User: The target is a histidine phosphatase family protein from Flavobacteriaceae, and the binder is a 63-residue minibinder.

Target sequence: MKTLYLVRHAKSSWEHNLPDRERPLKKRGLNDAEAMALAVSKEIATPQLFISSPANRAHTTFLFFKEAFGVADEKCRVDERLYDFGGQDVMQVIAETPAELDTLMIFGHNHAFTSIVNMLGDKYIDNLPTCGFAAIRFQQNDWDNLSDGKTIMTLFPKEIR

Starting binder: MTREEKLIIKLRGVAGTLESLHYLAKTTKSEKERKEYERQWAEADKLWHKVNGQYFEAKRAAK

The predicted pose of the binder on its target:
């Protein structure tokens, strides 16, 4: 059995005229990331592996979750392929996850993440909001060719503010 | 190619368009260009959500 957790990066800023990769979180985004990381850490067991997009907004969101779960660096990765808005590269990262790992949390971008929740899970979502969380469980022994997952949980910042 | 596969390809294409328009709207110095990029983004976003709903219905029906 495999469980995939998806977290869309928290709300980011355009105020600094920076390259897209470097855009930081807004104050609201920082507050949401902190609150969501704490809430999720109380609802699920610690994921065995964390992988983040290298984009500043995604990686900063991930750092709040890393702190809330108290996870060692050895369980954390940054993967360039999560800097992906369409979802194809994200699916490849998921598929390559070692079969001995049963739980994976990834941090990335829309519309890729909304599309993936609808493609892999059994519950329709119109949109995964910034800092939104989704959990999908699969009756499989590996991460290759994931299909027919069950969306077992969603949590969005509006629900905990 | 199945309906599901056609719809996924379309979703990926529209997502790329959305990201390009978003970037252009945020980086242009022209107010006229920015408003046009934002208008095109809004239209593409509506299309994306419509196709997203169609995709999920097609996936459910195939089961």
């Amino acid at each position: 059995m495999k469980t995939l957790y998806l977290v869309r990066h928290a709300k980011s800023s355009w105020e600094h005229n920076l390259p897209d990769r470097e855009r930081p979180l807004k104050k609201r985004g920082l507050n949401d990331a902190e609150a969501m990381a704490l809430a999720v850490s109380k609802e699920i067991a610690t994921p065995q592996l964390f992988i983040s997009s290298p984009a500043n907004r995604a990686h900063t969101t991930f750092l709040f979750f890393k702190e809330a779960f108290g996870v060692a660096d050895e369980k954390c990765r940054v993967d360039e392929r999560l800097y992906d808005f369409g979802g194809q590269d994200v699916m490849q990262v998921i598929a390559e996850t070692p079969a001995e790992l049963d739980t994976l949390m990834i941090f990335g971008h829309n519309h890729a993440f909304t599309s993936i929740v609808n493609m892999l899970g059994d519950k329709y979502i119109d949109n995964l909001p910034t800092c939104g969380f989704a959990a999908i469980r699969f009756q499989q022994n590996d991460w290759d060719n994931l299909s027919d997952g069950k969306t077992i949980m969603t949590l969005f910042p509006k629900e905990i503010r | 190619m199945t309906r599901e596969e056609k719809l996924i390809i379309k979703l990926r294409g529209v997502a790329g368009t959305l990201e390009s328009l978003h970037y252009l709207a945020k980086t242009t110095k022209s107010e006229k260009e920015r408003k046009e990029y934002e208008r095109q983004w809004a239209e593409a976003d509506k299309l994306w959500h419509k196709v997203n709903g169609q995709y999920f219905e097609a996936k459910r029906a195939a089961k």

Where do they meet?

Reply: The target's site combines loop residues, including Trp14, Phe85 to Gly87, His111 and Gly121 to Tyr124, with helical ones such as Gln88, Thr114, Ser115, Asn118 and Met119. The binder lays two helices across it. Every structure and binding outcome here comes from computation, not measurement. Each edit is compared with the working design, meaning the best one so far.

User: Is the R12Y variant worth pursuing for binding?

Reply: Not in this design; predicted binding is about the same. Arg12, on the binder's first helix, rests against the target's Gln88. Tyrosine also reaches target Gly86 and Gly87, but binder Glu19 ends up near the like-charged target Asp20, and binder Asn52 loses its hydrogen bond to the target's Ile125 backbone. These changes may cancel out. The working design is unchanged.

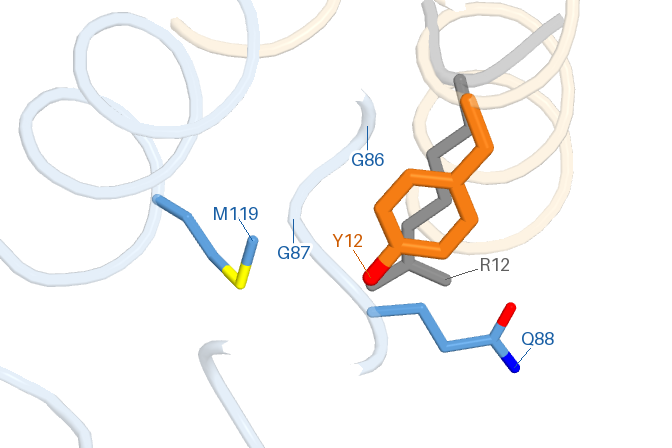
R12Y beside target Gly86, Gly87, Gln88 and Met119, with the old side chain gray, the new one orange and target residues blue. In every panel, a dashed line is a polar contact in that particular model; only those that persist from model to model count as bonds in the text.

User: Does A15E strengthen binding to the target?

Reply: No, predicted binding gets weaker. The binder's Ala15, on the first helix, only grazes target Phe85, Gly86 and His111. The glutamate variant cannot be placed reliably, so it is only an inference that a longer, charged side chain lacks room there. Alanine stays.

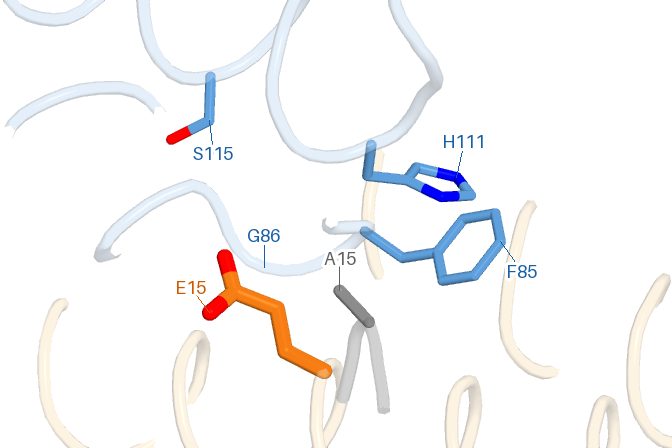
A15E with target Phe85, Gly86, His111 and Ser115.

User: What's the effect of G53K on binding?

Reply: Positive, as predicted. Gly53, on the binder's second helix, hardly reaches target Tyr124, whereas lysine lies against it. Its long hydrocarbon stem suits an aromatic neighbor, and replacing glycine may also steady the helix. Although binder Asn52 loses its bond to the target's Ile125 backbone, G53K joins the working design.

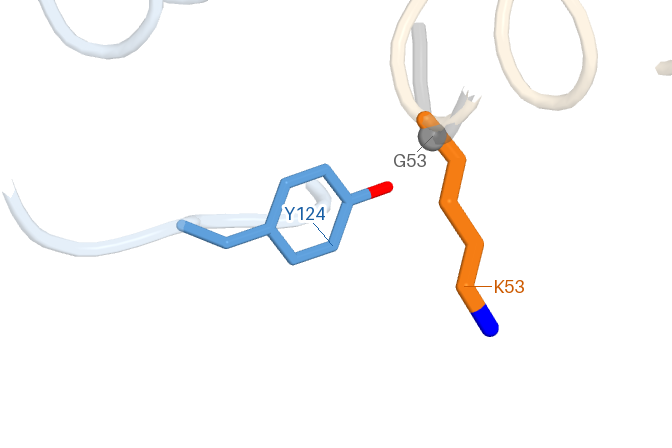
G53K next to target Tyr124.

User: What happens to binding when the binder carries F56R?

Reply: It is predicted to deteriorate sharply. Phe56, on the binder's second helix, nestles against target Asn118, Asp122, Lys123 and Tyr124. The arginine variant has no dependable modelled arrangement, but a flexible, charged side chain is plausibly a poor substitute for that flat, nonpolar ring. The edit is dropped.

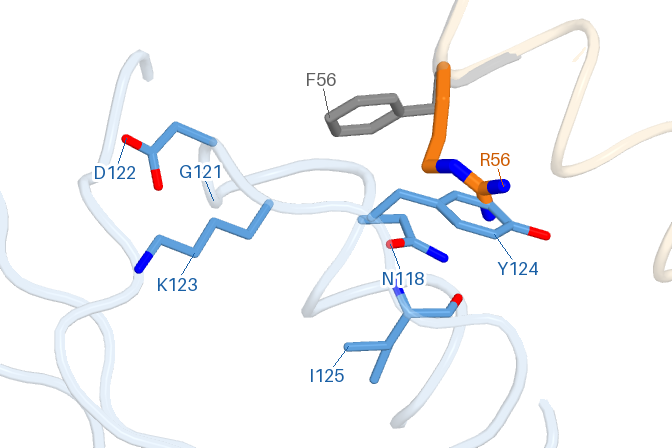
F56R laid onto the earlier design's pose, with target Asn118 and Gly121 to Ile125.

User: Does the F56E variant bind more tightly than the working design?

Reply: No; predicted binding is far weaker. The ring is gone again, and where this variant sits is uncertain. Since both charges fare badly, lost aromatic packing is a likelier cause than the sign of the charge. Phenylalanine stays.

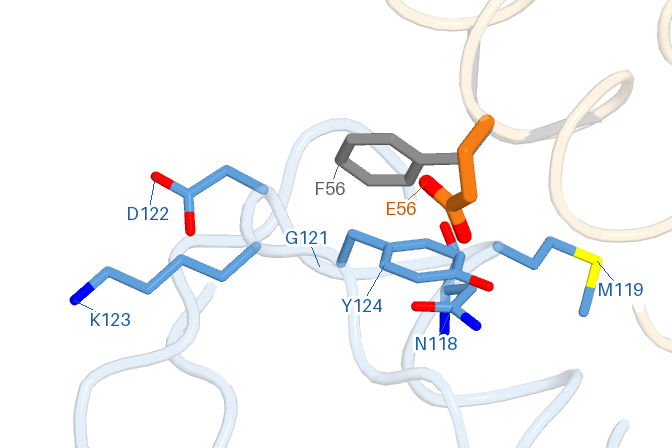
F56E laid onto the earlier design's pose, with target Asn118, Met119 and Gly121 to Tyr124.

User: Is F56Y worth pursuing?

Reply: No, it is predicted to bind worse, though the drop is smaller than with either charged residue. Tyrosine still meets target Asp122, Lys123 and Tyr124 and adds a hydrogen bond to the Asp122 backbone, but loses contact with target Asn118. Accommodating the hydroxyl may shift the ring from its best position. The binder keeps Phe56.

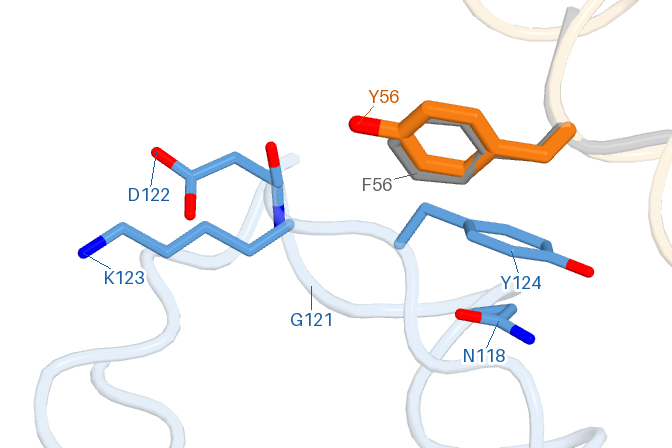
F56Y among target Asn118 and Gly121 to Tyr124.

User: Does K59Y strengthen binding?

Reply: No, computed binding gets much weaker. Lys59, late in the binder's second helix, donates hydrogen bonds to the backbone of target Asn118, Met119 and Gly121. The variant yields no trustworthy placement; presumably a rigid ring with one hydroxyl cannot serve that cluster of carbonyls as an ammonium group does. Lysine stays.

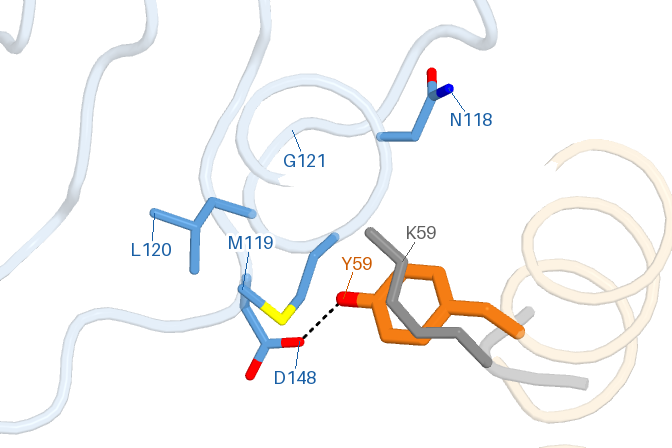
K59Y near target Asn118 to Gly121 and Asp148.

User: What's the effect of E19K?

Reply: Neutral, by prediction. Glu19, on the binder's first helix, leans on target Phe85 close to the negative target Asp20. Lysine removes that like-charge pairing and keeps the Phe85 contact, so the contacts don't explain the lack of gain. Glutamate is retained.

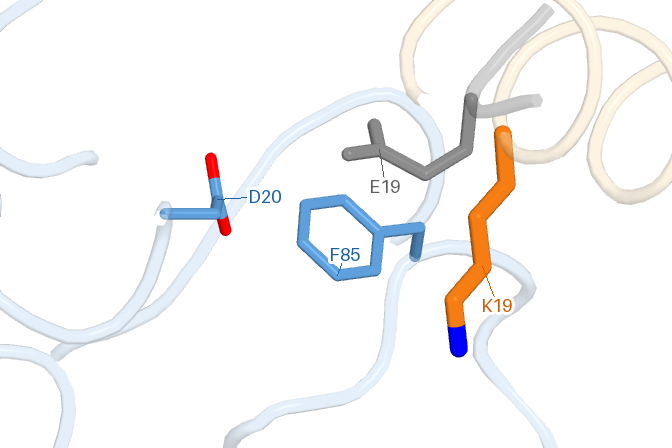
E19K with target Asp20 and Phe85.

User: What happens to binding with W48Y?

Reply: It is expected to improve. Trp48, on the binder's second helix, covers target His111, Thr114 and Ser115. Tyrosine still lies against His111 and Thr114, and hydrogen-bonds to Ser115's side chain and backbone, so a ring with a polar tip seems to suit this patch.

Elsewhere, binder Leu11 meets target Ser115, and binder Glu19 touches target Asn110 and bonds to His111. Binder Asp45 and His49 lose their respective hydrogen bonds to target His111 and the Asp126 backbone. W48Y is carried forward.

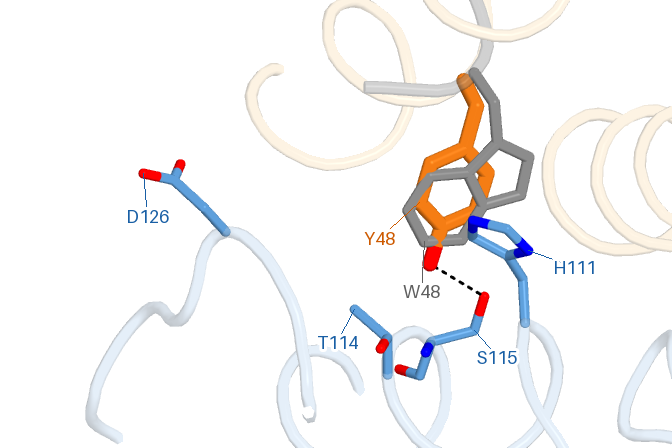
W48Y beside target His111, Thr114, Ser115 and Asp126.

User: Does the L18M variant bind more tightly than the working design?

Reply: No, modelled binding is essentially unchanged. Either nonpolar side chain reaches target His111 from the binder's first helix. Binder Glu19 gives up its target Asn110 contact and His111 hydrogen bond and sits near target Asp20, apparently at little net cost. Leucine stays.

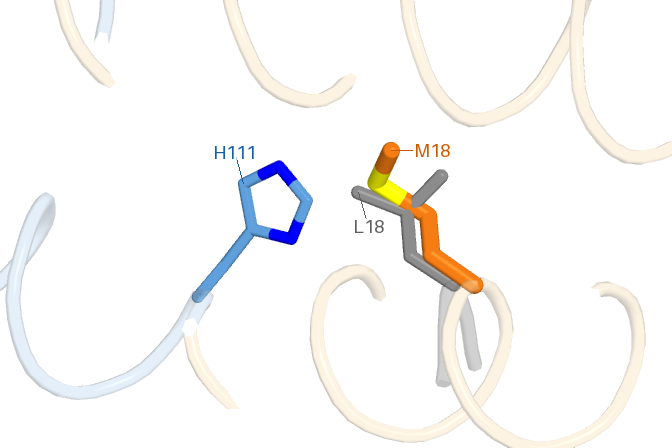
L18M next to target His111.

User: Is R12Y worth pursuing in the current working design?

Reply: Yes, here it is predicted to bind better. The binder's Arg12 touches target Gly86 and Gln88, while tyrosine spans Gly87, Gln88 and Met119. Binder Ala15 also settles against target Gly86, and binder Asn52 against target Tyr124. The ring's contact with nonpolar Met119, absent from the earlier R12Y design, may be the difference: an edit's value can depend on the rest of the binder. R12Y is kept.

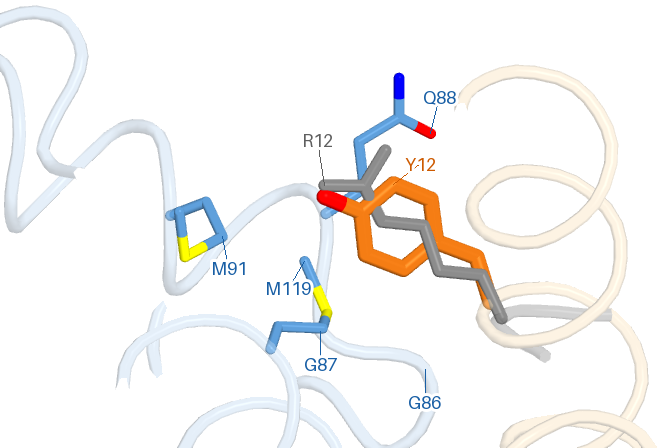
R12Y with target Gly86, Gly87, Gln88, Met91 and Met119.

User: Does K26L strengthen binding?

Reply: No, predicted binding gets far weaker. Lys26, on the binder's first helix, lies against target Trp14, and so does leucine. However, binder Leu11, Tyr23 and Asn52 lose their packing with target Met119, Trp14 and Asn118, respectively. Lysine's positive charge may favor the tryptophan ring and help seat the whole binder. The edit is dropped.

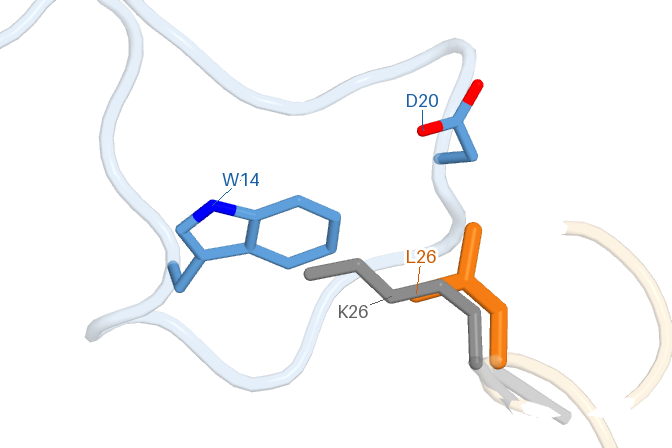
K26L with target Trp14 and Asp20, the old binder laid onto the new pose.

User: What's the effect of Y55H?

Reply: Positive, in the prediction. Tyr55, on the binder's second helix, touches target Met119, and the smaller histidine ring does the same. The contacts don't reveal why it does better. Y55H enters the working design.

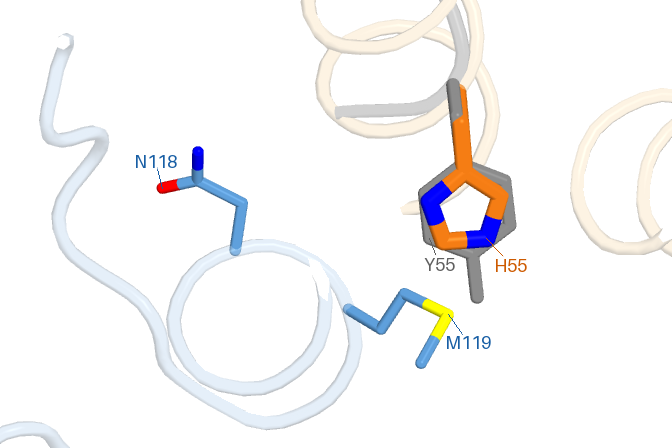
Y55H beside target Asn118 and Met119.

User: What happens when the binder carries L11K?

Reply: Binding is expected to deteriorate greatly. Leu11, on the binder's first helix, makes a nonpolar contact with target Met119, whereas lysine lies against target Ser115 instead. The cost probably comes from losing that packing and bringing a charge into the interface. Leucine stays.

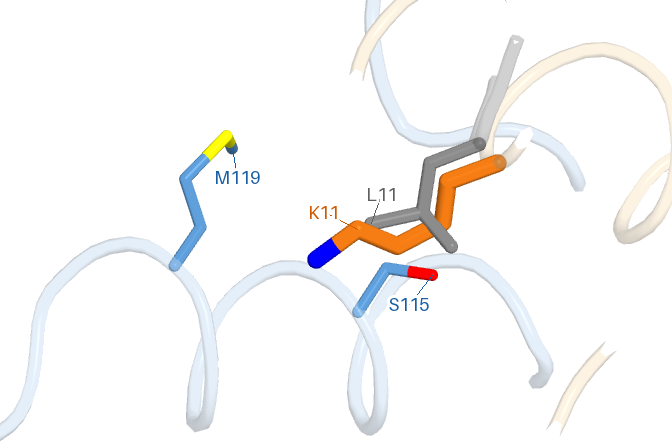
L11K with target Ser115 and Met119.

User: Does the A15I variant bind more tightly than the working design?

Reply: No; computed binding is much weaker. Binder Ala15 fits against target Gly86 and His111, but isoleucine keeps only Gly86. Binder Tyr12 loses target Gly87, and binder Glu19 loses target Asn110 and its bond to the His111 backbone. Binder Asp45 and His49 regain their earlier hydrogen bonds, without making up the loss. Together with A15E, this suggests room for only a small residue, and alanine remains.

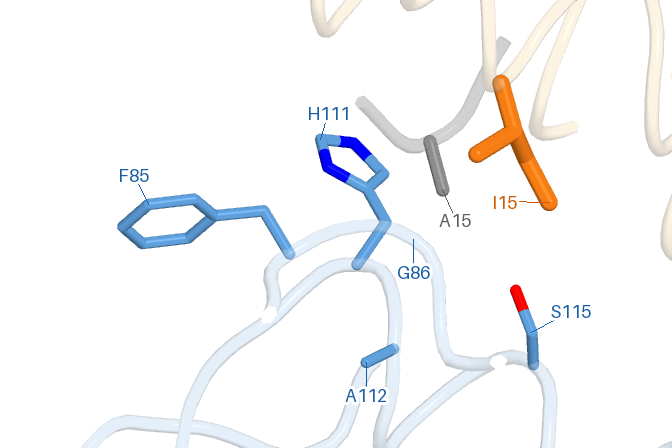
A15I among target Phe85, Gly86, His111, Ala112 and Ser115.

User: Is the K59R variant worth pursuing?

Reply: Not for binding, which is predicted to stay level. Arginine preserves the hydrogen bonds to the backbone of target Asn118, Met119 and Gly121, though it lacks lysine's packing against Met119. A positively charged donor appears to be what matters. The working design keeps lysine.

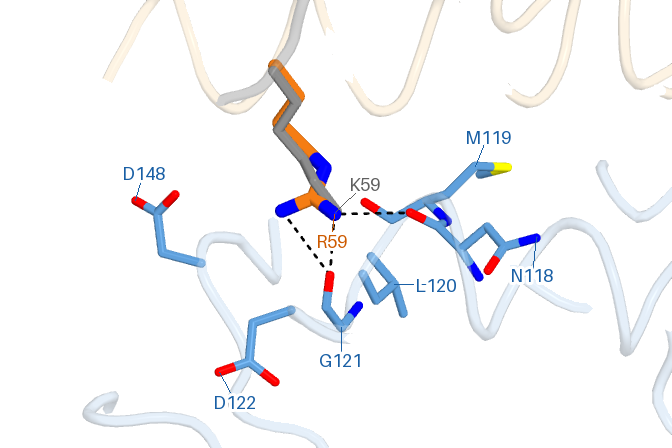
K59R near target Asn118 to Asp122 and Asp148.

User: Does Y48N strengthen binding?

Reply: No, modelled binding gets far weaker. Binder Tyr48 rests on target His111 and Thr114 and hydrogen-bonds to Ser115 and the His111 backbone. Asparagine merely brushes His111 and Ser115, probably being too short to fill the space. Binder Glu19 also loses its bond to the target's His111 backbone, and binder Asn52 and Phe56 stop packing against target Asn118. Tyrosine stays.

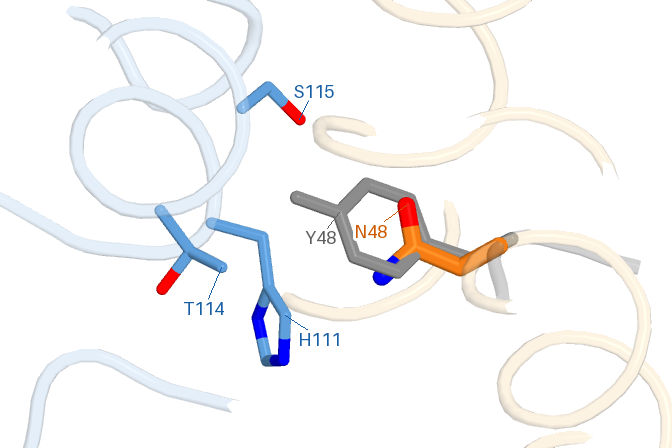
Y48N with target His111, Thr114 and Ser115.

User: And the effect of Y48Q?

Reply: Negative, by a large predicted margin. Glutamine only skims target His111, Thr114, Ser115 and Asp126, without tyrosine's packing or hydrogen bonds. Binder Glu19 loses its bond to the target's His111 backbone, and binder Asn52 its bond to target Asn118. Even a longer amide seems unable to replace the ring, and the edit is dropped.

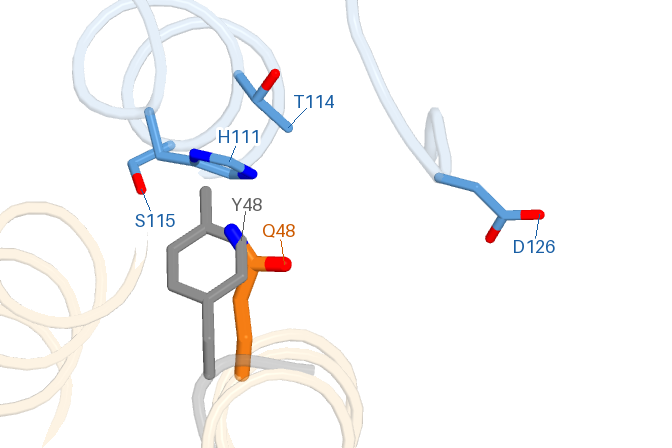
Y48Q with target His111, Thr114, Ser115 and Asp126.

User: Which design is best overall?

Reply: The one carrying R12Y, W48Y, G53K and Y55H. It is predicted to bind far better than the start, with a confidently modelled interface.

Final binder: MTREEKLIIKLYGVAGTLESLHYLAKTTKSEKERKEYERQWAEADKLYHKVNKQHFEAKRAAK

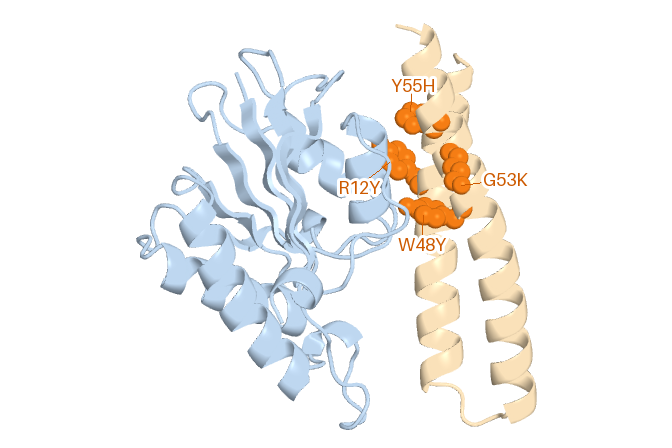
The final complex, with the target pale blue, the binder pale orange and side chains that differ from the start as orange spheres.

User: What does this target want from a binder?

Reply: On the binder's second helix, the predictions favor tyrosine at 48 to pack and hydrogen-bond around target His111 and Ser115, phenylalanine at 56 against target Asn118 and Asp122 to Tyr124, and lysine or arginine at 59 for the target's backbone carbonyls. They also prefer lysine to glycine at 53, beside target Tyr124, and histidine to tyrosine at 55, beside target Met119.

On the first helix, they favor leucine at 11 and, in the later design, tyrosine at 12, both against target Met119. They also favor a small alanine at 15, facing target Gly86 and His111, and lysine at 26 against target Trp14. Binder positions 18 and 19 tolerate methionine and lysine, respectively, without gain.

The predictions argue against lysine at 11, larger side chains at 15, leucine at 26, amides at 48, a charge or added hydroxyl at 56, and tyrosine at 59.